# Side-chain replacements in a minibinder against papillomavirus E6

The target was protein E6 from a papillomavirus, a small zinc-binding protein that engages host proteins. The site covered by the starting design, an 85-residue minibinder, comprised an exposed strand, an adjacent helix and a hydrophobic patch beneath the binder's C-terminal tail.

Target sequence: MEDRFPRSLDDYCKVFQIDIFTLRLPCIFCGFFAGFEDLASFYIKRLSVIWRFNRPYVCCIKCVRHSAIVEREKYCQCSVKCSLLDAVVGKELKDIVIRCILCYGLLDYAEKIDACVSDRLVYLVRGHWRTECRNCVEK

Starting binder sequence: NHKKTKPKLLYLTILNPKMIIFAIRVGGKDIELNGRFGSEKDKNDFIRELKELASMGPMTHEEQFREFRKLLEKFLPRALQGLAQ

All structures and outcomes were computed, and none was measured in an assay. Each variant was made from, and compared with, the best design up to that point, called the reference. Residues belong to the binder unless identified as the target's.

## The C-terminal tail and the second helix

The first variant combined Pro77 to Thr with Ala79 to Glu, and predicted affinity was essentially unchanged. In the tail loop, Pro77 had grazed target Gln77 and Gly127, and Ala79 had grazed target Arg126 and Gly127. Threonine kept only a marginal contact with target Gln77, and glutamate found no steady partner. There appeared to be little to lose, and the starting design remained the reference.

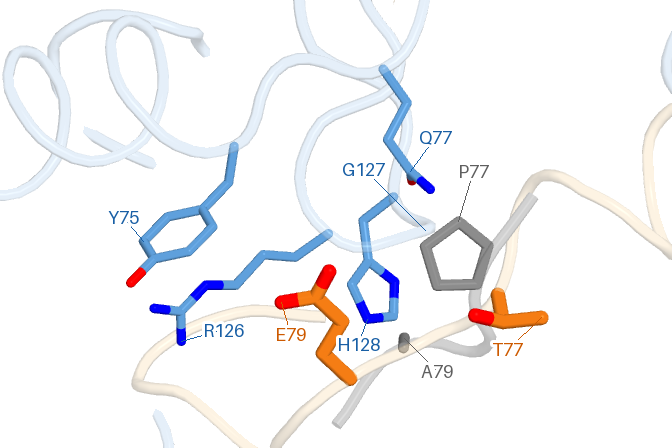
Pro77 to Thr and Ala79 to Glu near target Gln77, Arg126 and Gly127, with old side chains in gray, new ones in orange and target residues in blue. Only one of the repeated predictions is pictured each time, with dashes for its possible hydrogen bonds; the text goes by what most predictions agree on, which may be fewer bonds.

Further along the tail, Gln81 to Glu together with Gly82 to Ala weakened predicted binding. Gln81 had hydrogen-bonded to target Arg7 and rested against it, while Gly82 had lightly touched target Arg7 and Ser48. The variant could not be placed reliably on the target, so its contacts could not show which replacement mattered. Neither was kept.

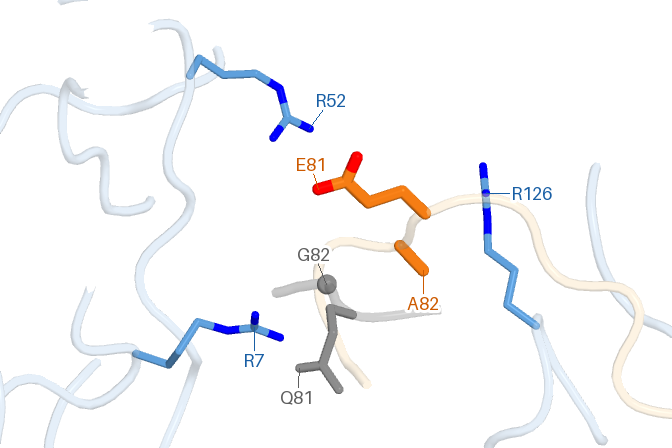
Gln81 to Glu and Gly82 to Ala, laid onto the reference pose, with target Arg7, Arg52 and Arg126.

Arg69 to Pro, in the second helix, was expected to reduce affinity and was rejected. The arginine had hydrogen-bonded to the backbone of target Ala87 and lain across target Val88, Val89 and Gly90. With proline, the binding arrangement became uncertain. Proline cannot donate that hydrogen bond and tends to disrupt helices, and either property could have contributed.

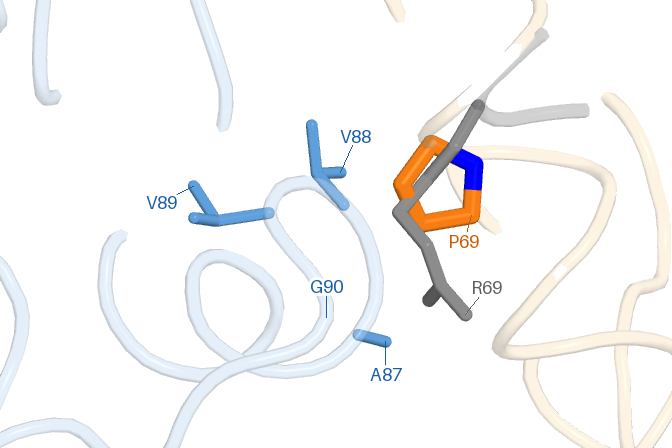
Arg69 to Pro beside target Ala87, Val88, Val89 and Gly90.

On its own, Gln81 to Glu left predicted affinity about level, and the reference stood. A salt bridge with target Arg7 took the place of the hydrogen bond and packing, apparently an even exchange. The earlier paired loss therefore probably arose from Gly82 to Ala or from the combination.

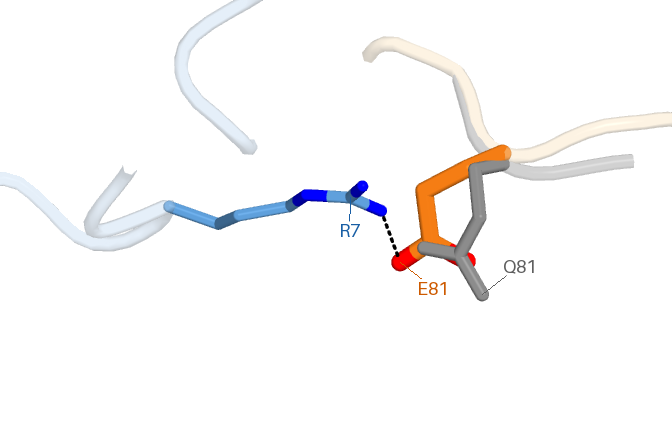
Gln81 to Glu beside target Arg7.

With Phe68 to Tyr in the second helix, the design was less likely to bind, by the model, and was set aside. Phe68 had made no steady contact with the target, and the variant had no dependable placement, so contacts did not explain the loss. The added hydroxyl may have disturbed the binder's own packing.

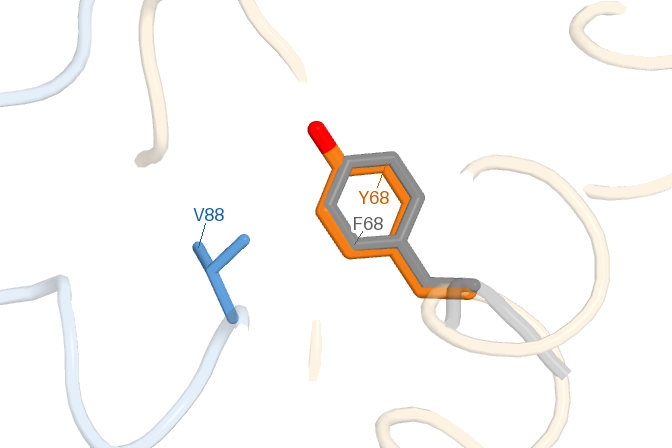
Phe68 to Tyr near target Val88.

## The tail at the hydrophobic patch

Leu83 to Ile made no appreciable difference to predicted binding. Leucine had nestled against target Phe42, Ile50, Cys59 and Tyr104, with a main-chain hydrogen bond to target Ser48. Isoleucine, a hydrophobic residue of equal size, preserved all of this except the contact with target Phe42. The reference retained leucine.

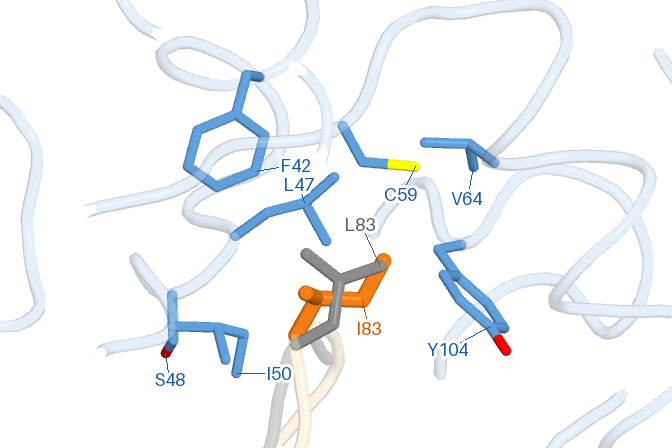
Leu83 to Ile among target Phe42, Ser48, Ile50, Cys59 and Tyr104.

The Gly82 to Ser variant was predicted to bind about as well as the reference and was not adopted. Serine brushed target Ser48, Ile50 and His128, where glycine had brushed target Arg7 and Ser48, and Gln81 lost its packing against target Arg7. Since serine was tolerated, a simple need for glycine could not explain the earlier alanine-containing variant.

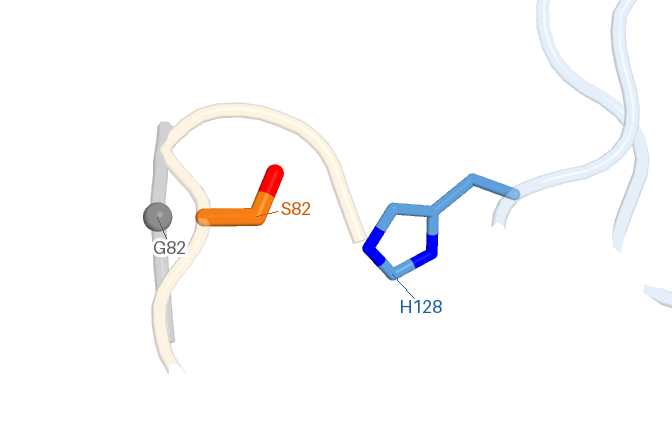
Gly82 to Ser near target His128.

Predicted affinity held steady after Leu83 to Val, and leucine again stayed. The smaller valine kept the main-chain bond to target Ser48 but packed only against target Ile50, and Gln81 no longer rested on target Arg7. Filling this patch completely thus seemed to matter little, at least among aliphatic side chains.

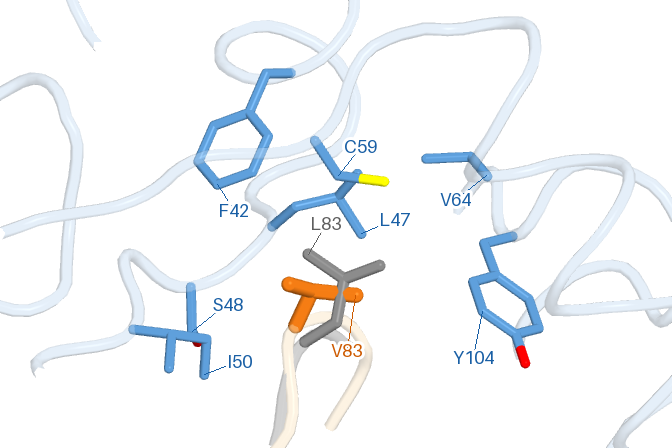
Leu83 to Val with target Phe42, Ser48, Ile50, Cys59 and Tyr104.

## The paired strands and the tail's tip

Leu33 to Met, in the binder's third strand, increased predicted affinity, and this variant became the reference. Both side chains lay against target Cys78 and Val80, on the strand that paired with the binder's. Elsewhere, Leu83 lost its packing against target Ile50. The contacts offered no clear cause for the gain, although the longer, more flexible methionine may have fitted the same nonpolar surface more closely.

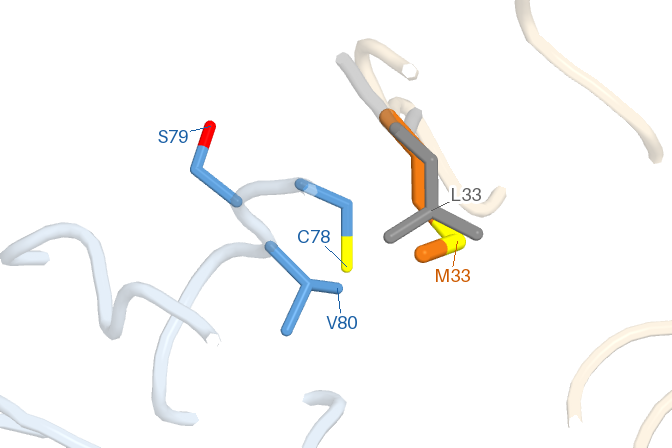
Leu33 to Met against target Cys78, Ser79 and Val80.

At the binder's last residue, Gln85 to Arg had no clear effect on predicted binding and was not carried forward. Either side chain leaned on target His128, and the added charge formed no salt bridge. Leu76 gained packing with target Gln77, while Ala79 gained packing with target His128 and lost a main-chain bond to target Arg126. These small shifts may have offset one another.

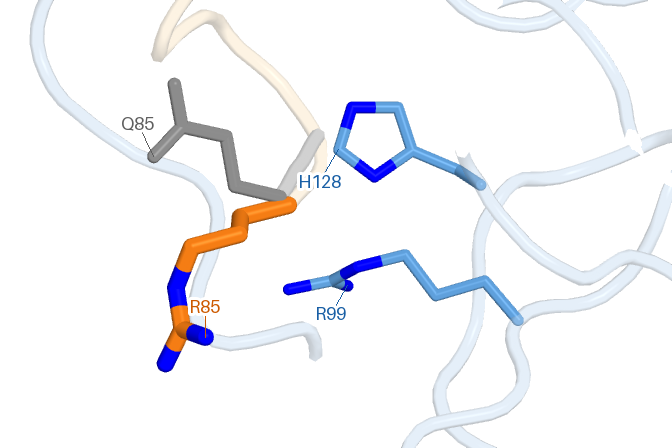
Gln85 to Arg with target Arg99 and His128.

## Around the target's helix and strand

Phe65 to Leu, in the second helix, was expected to enhance affinity and joined Met33 in the reference. Phenylalanine had pressed against target Ala87, which leucine only skimmed. Lys29 now packed against that alanine, and Ala79 traded its packing and main-chain bond with target Arg126 for packing with target Gly127. Removing the bulky ring may have let neighboring residues settle more comfortably against the target's helix.

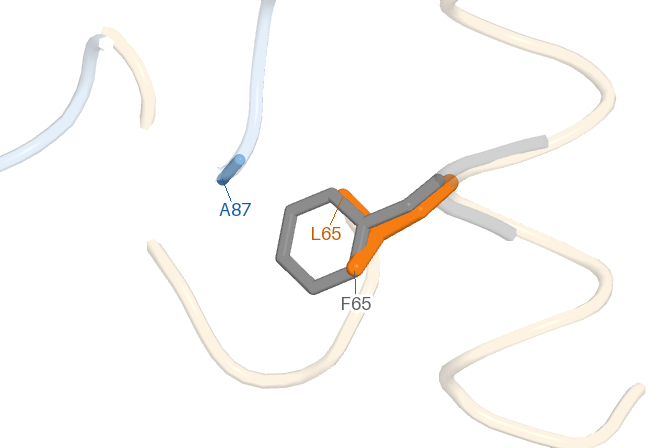
Phe65 to Leu beside target Ala87.

Predicted affinity decreased with Ile31 to Phe in the third strand, so isoleucine was retained. It had contacted target Leu84 and Val88, and phenylalanine reached both of these as well as target Ala87. Arg36 also gained packing against target Gln77. More contacts evidently did not mean a better fit, perhaps because the rigid ring crowded a space suited to a smaller side chain.

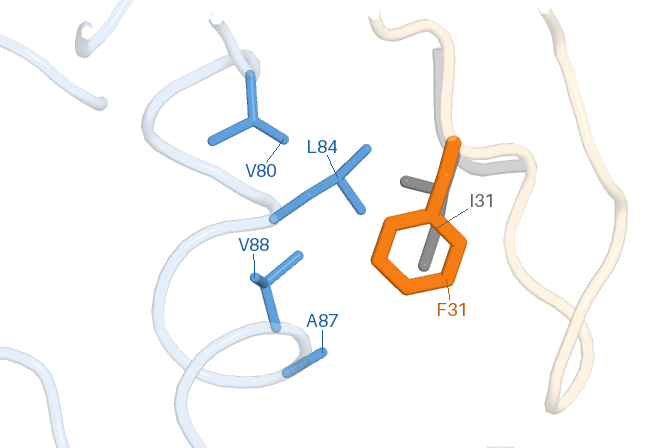
Ile31 to Phe among target Val80, Leu84, Ala87 and Val88.

His61 to Pro left predicted binding much as it was, and the reference did not change. Neither residue made steady contact with the target, though Ile31 lost its packing against target Leu84. Position 61 lay near the start of the second helix, where proline is generally easier to accommodate than in later turns.

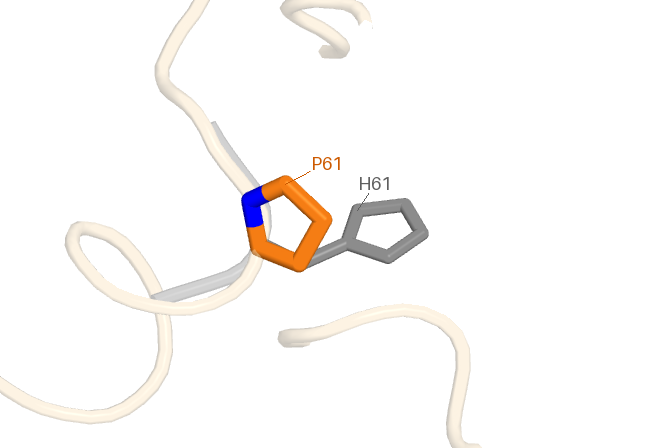
His61 to Pro, with no target residue close enough to be drawn.

A variant carrying Arg36 to Lys in the third strand and Leu72 to Ala in the second helix was predicted to bind far worse and was discarded. Lysine preserved the main-chain pairing with target Gln77 but lacked arginine's hydrogen bonds to the backbone of target Glu73 and Cys76. Alanine lost leucine's faint contact with target Val88. Elsewhere, Leu83 regained target Ile50, but Ile31 lost its packing with target Leu84, and Gln81 and Ala84 lost their respective hydrogen bonds to target Arg7 and Arg130. Arginine's forked end can bridge backbone carbonyls more readily than lysine's amine, and Leu72 may have supported the binder's fold. Neither replacement was tested alone.

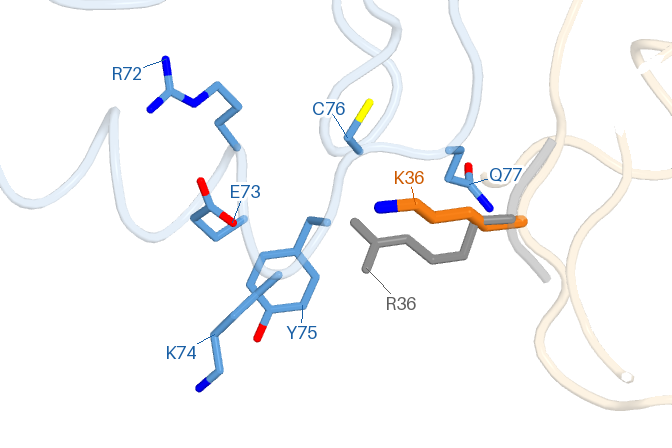
Arg36 to Lys with target Glu73, Cys76, Gln77 and their neighbors.

Lys29 to His, in the third strand, was neutral for predicted affinity, and lysine remained. Both residues sat against target Leu84 and Ala87, which suggested that this contact did not depend on lysine's positive charge.

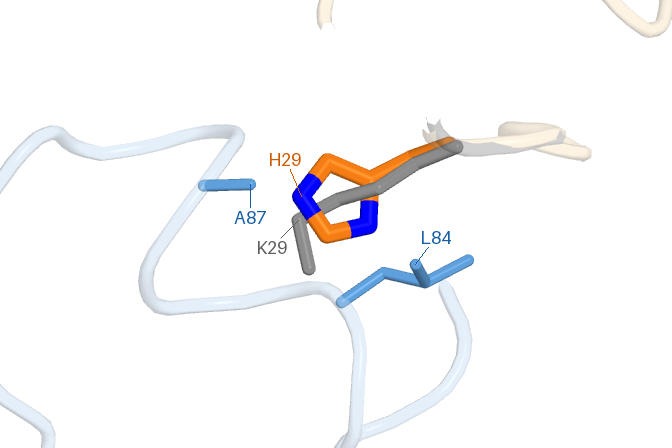
Lys29 to His beside target Leu84 and Ala87.

Predicted binding was far weaker when Arg69 to Ile was paired with Gln81 to Asp, and both were dropped. Isoleucine lost the hydrogen bond to the backbone of target Ala87 and only grazed target Val88 and Gly90, where arginine had packed. The short aspartate scarcely reached target Arg7, glutamine's hydrogen-bond partner. New packing of Met33 and Leu72 against target Val88, and a bond from Gln85 to target Ser48, did not compensate. Together with the proline variant, this pointed to a role for Arg69, although a contribution from Asp81 could not be excluded.

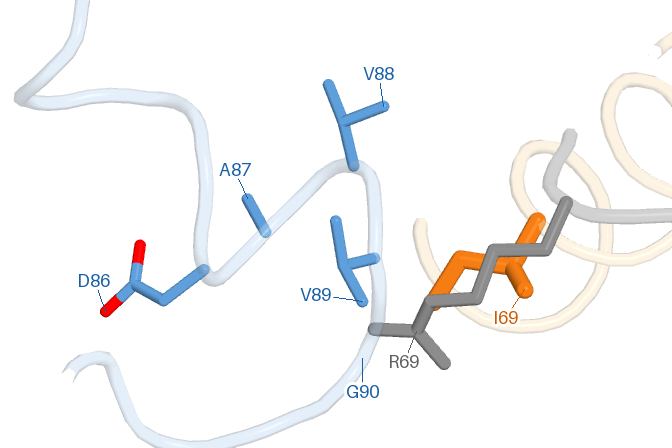
Arg69 to Ile with target Asp86 through Gly90.

## The base of the tail

Leu76 to Phe combined with Arg78 to Gly strengthened predicted binding and gave a new reference. Leucine had rested on target Leu124, whereas phenylalanine lay against target Gln77 and Cys78. Arg78 had lacked a steady partner, and glycine lightly touched target Leu124, Gly127 and Trp129.

The binder also shifted on the target. The backbones of Pro77 and Ala79 gained hydrogen bonds to target Gln77 and Trp129, respectively, and Leu80 met target Val89. In exchange, Lys29 lost its packing with target Leu84, Ile31 its packing with target Val88, and Asn34 a hydrogen bond to the backbone of target Ser79. The ring may have anchored the loop while glycine let it bend, but their contributions were not separated.

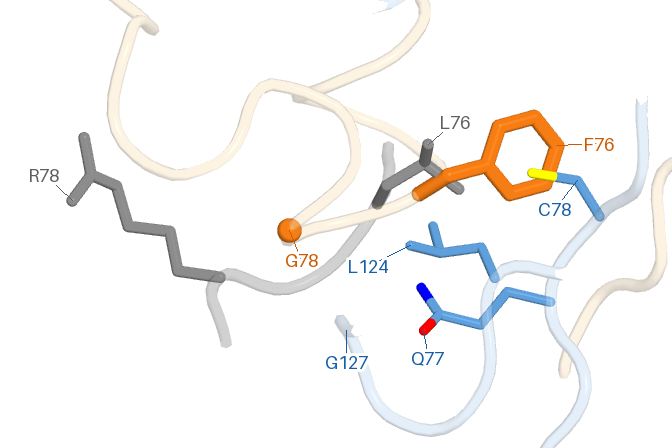
Leu76 to Phe and Arg78 to Gly with target Gln77, Cys78, Leu124 and Gly127.

## The whole interface

The best design overall carried Leu33 to Met, Phe65 to Leu, Leu76 to Phe and Arg78 to Gly. It was predicted to bind far better than the starting design, and its interface was modelled with confidence.

Final binder sequence: NHKKTKPKLLYLTILNPKMIIFAIRVGGKDIEMNGRFGSEKDKNDFIRELKELASMGPMTHEEQLREFRKLLEKFFPGALQGLAQ

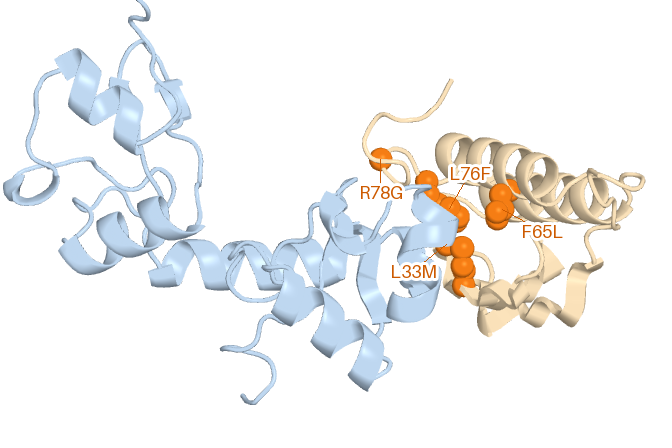
The final complex, with the target in pale blue, the binder in pale orange and side chains that differ from the start as orange spheres.

The predictions favored a binder strand paired with target Gln77 and Ser79 through the backbones of Arg36 and Asn34. Alongside it, they favored flexible, nonpolar methionine at position 33 against target Cys78 and Val80, and aliphatic side chains at 31 and 65 facing the target's helix. Arginines at 36 and 69 hydrogen-bonded to the backbone of target Glu73 and Ala87. Both appeared worth preserving, although the evidence came from paired replacements and a proline.

In the tail, the predictions favored aromatic Phe76 together with Gly78. In that arrangement, Leu80 covered target Val89, and Gln81 lay against target Ile96, Val97 and Trp129 while hydrogen-bonding to the valine's backbone. Positions 29, 61, 83 and 85 had tolerated the replacements tried before the binder shifted. By the model, the changes to avoid were phenylalanine at 31 or 65, tyrosine at 68, proline at 69, and the pairs Glu81 with Ala82, Lys36 with Ala72, and Ile69 with Asp81.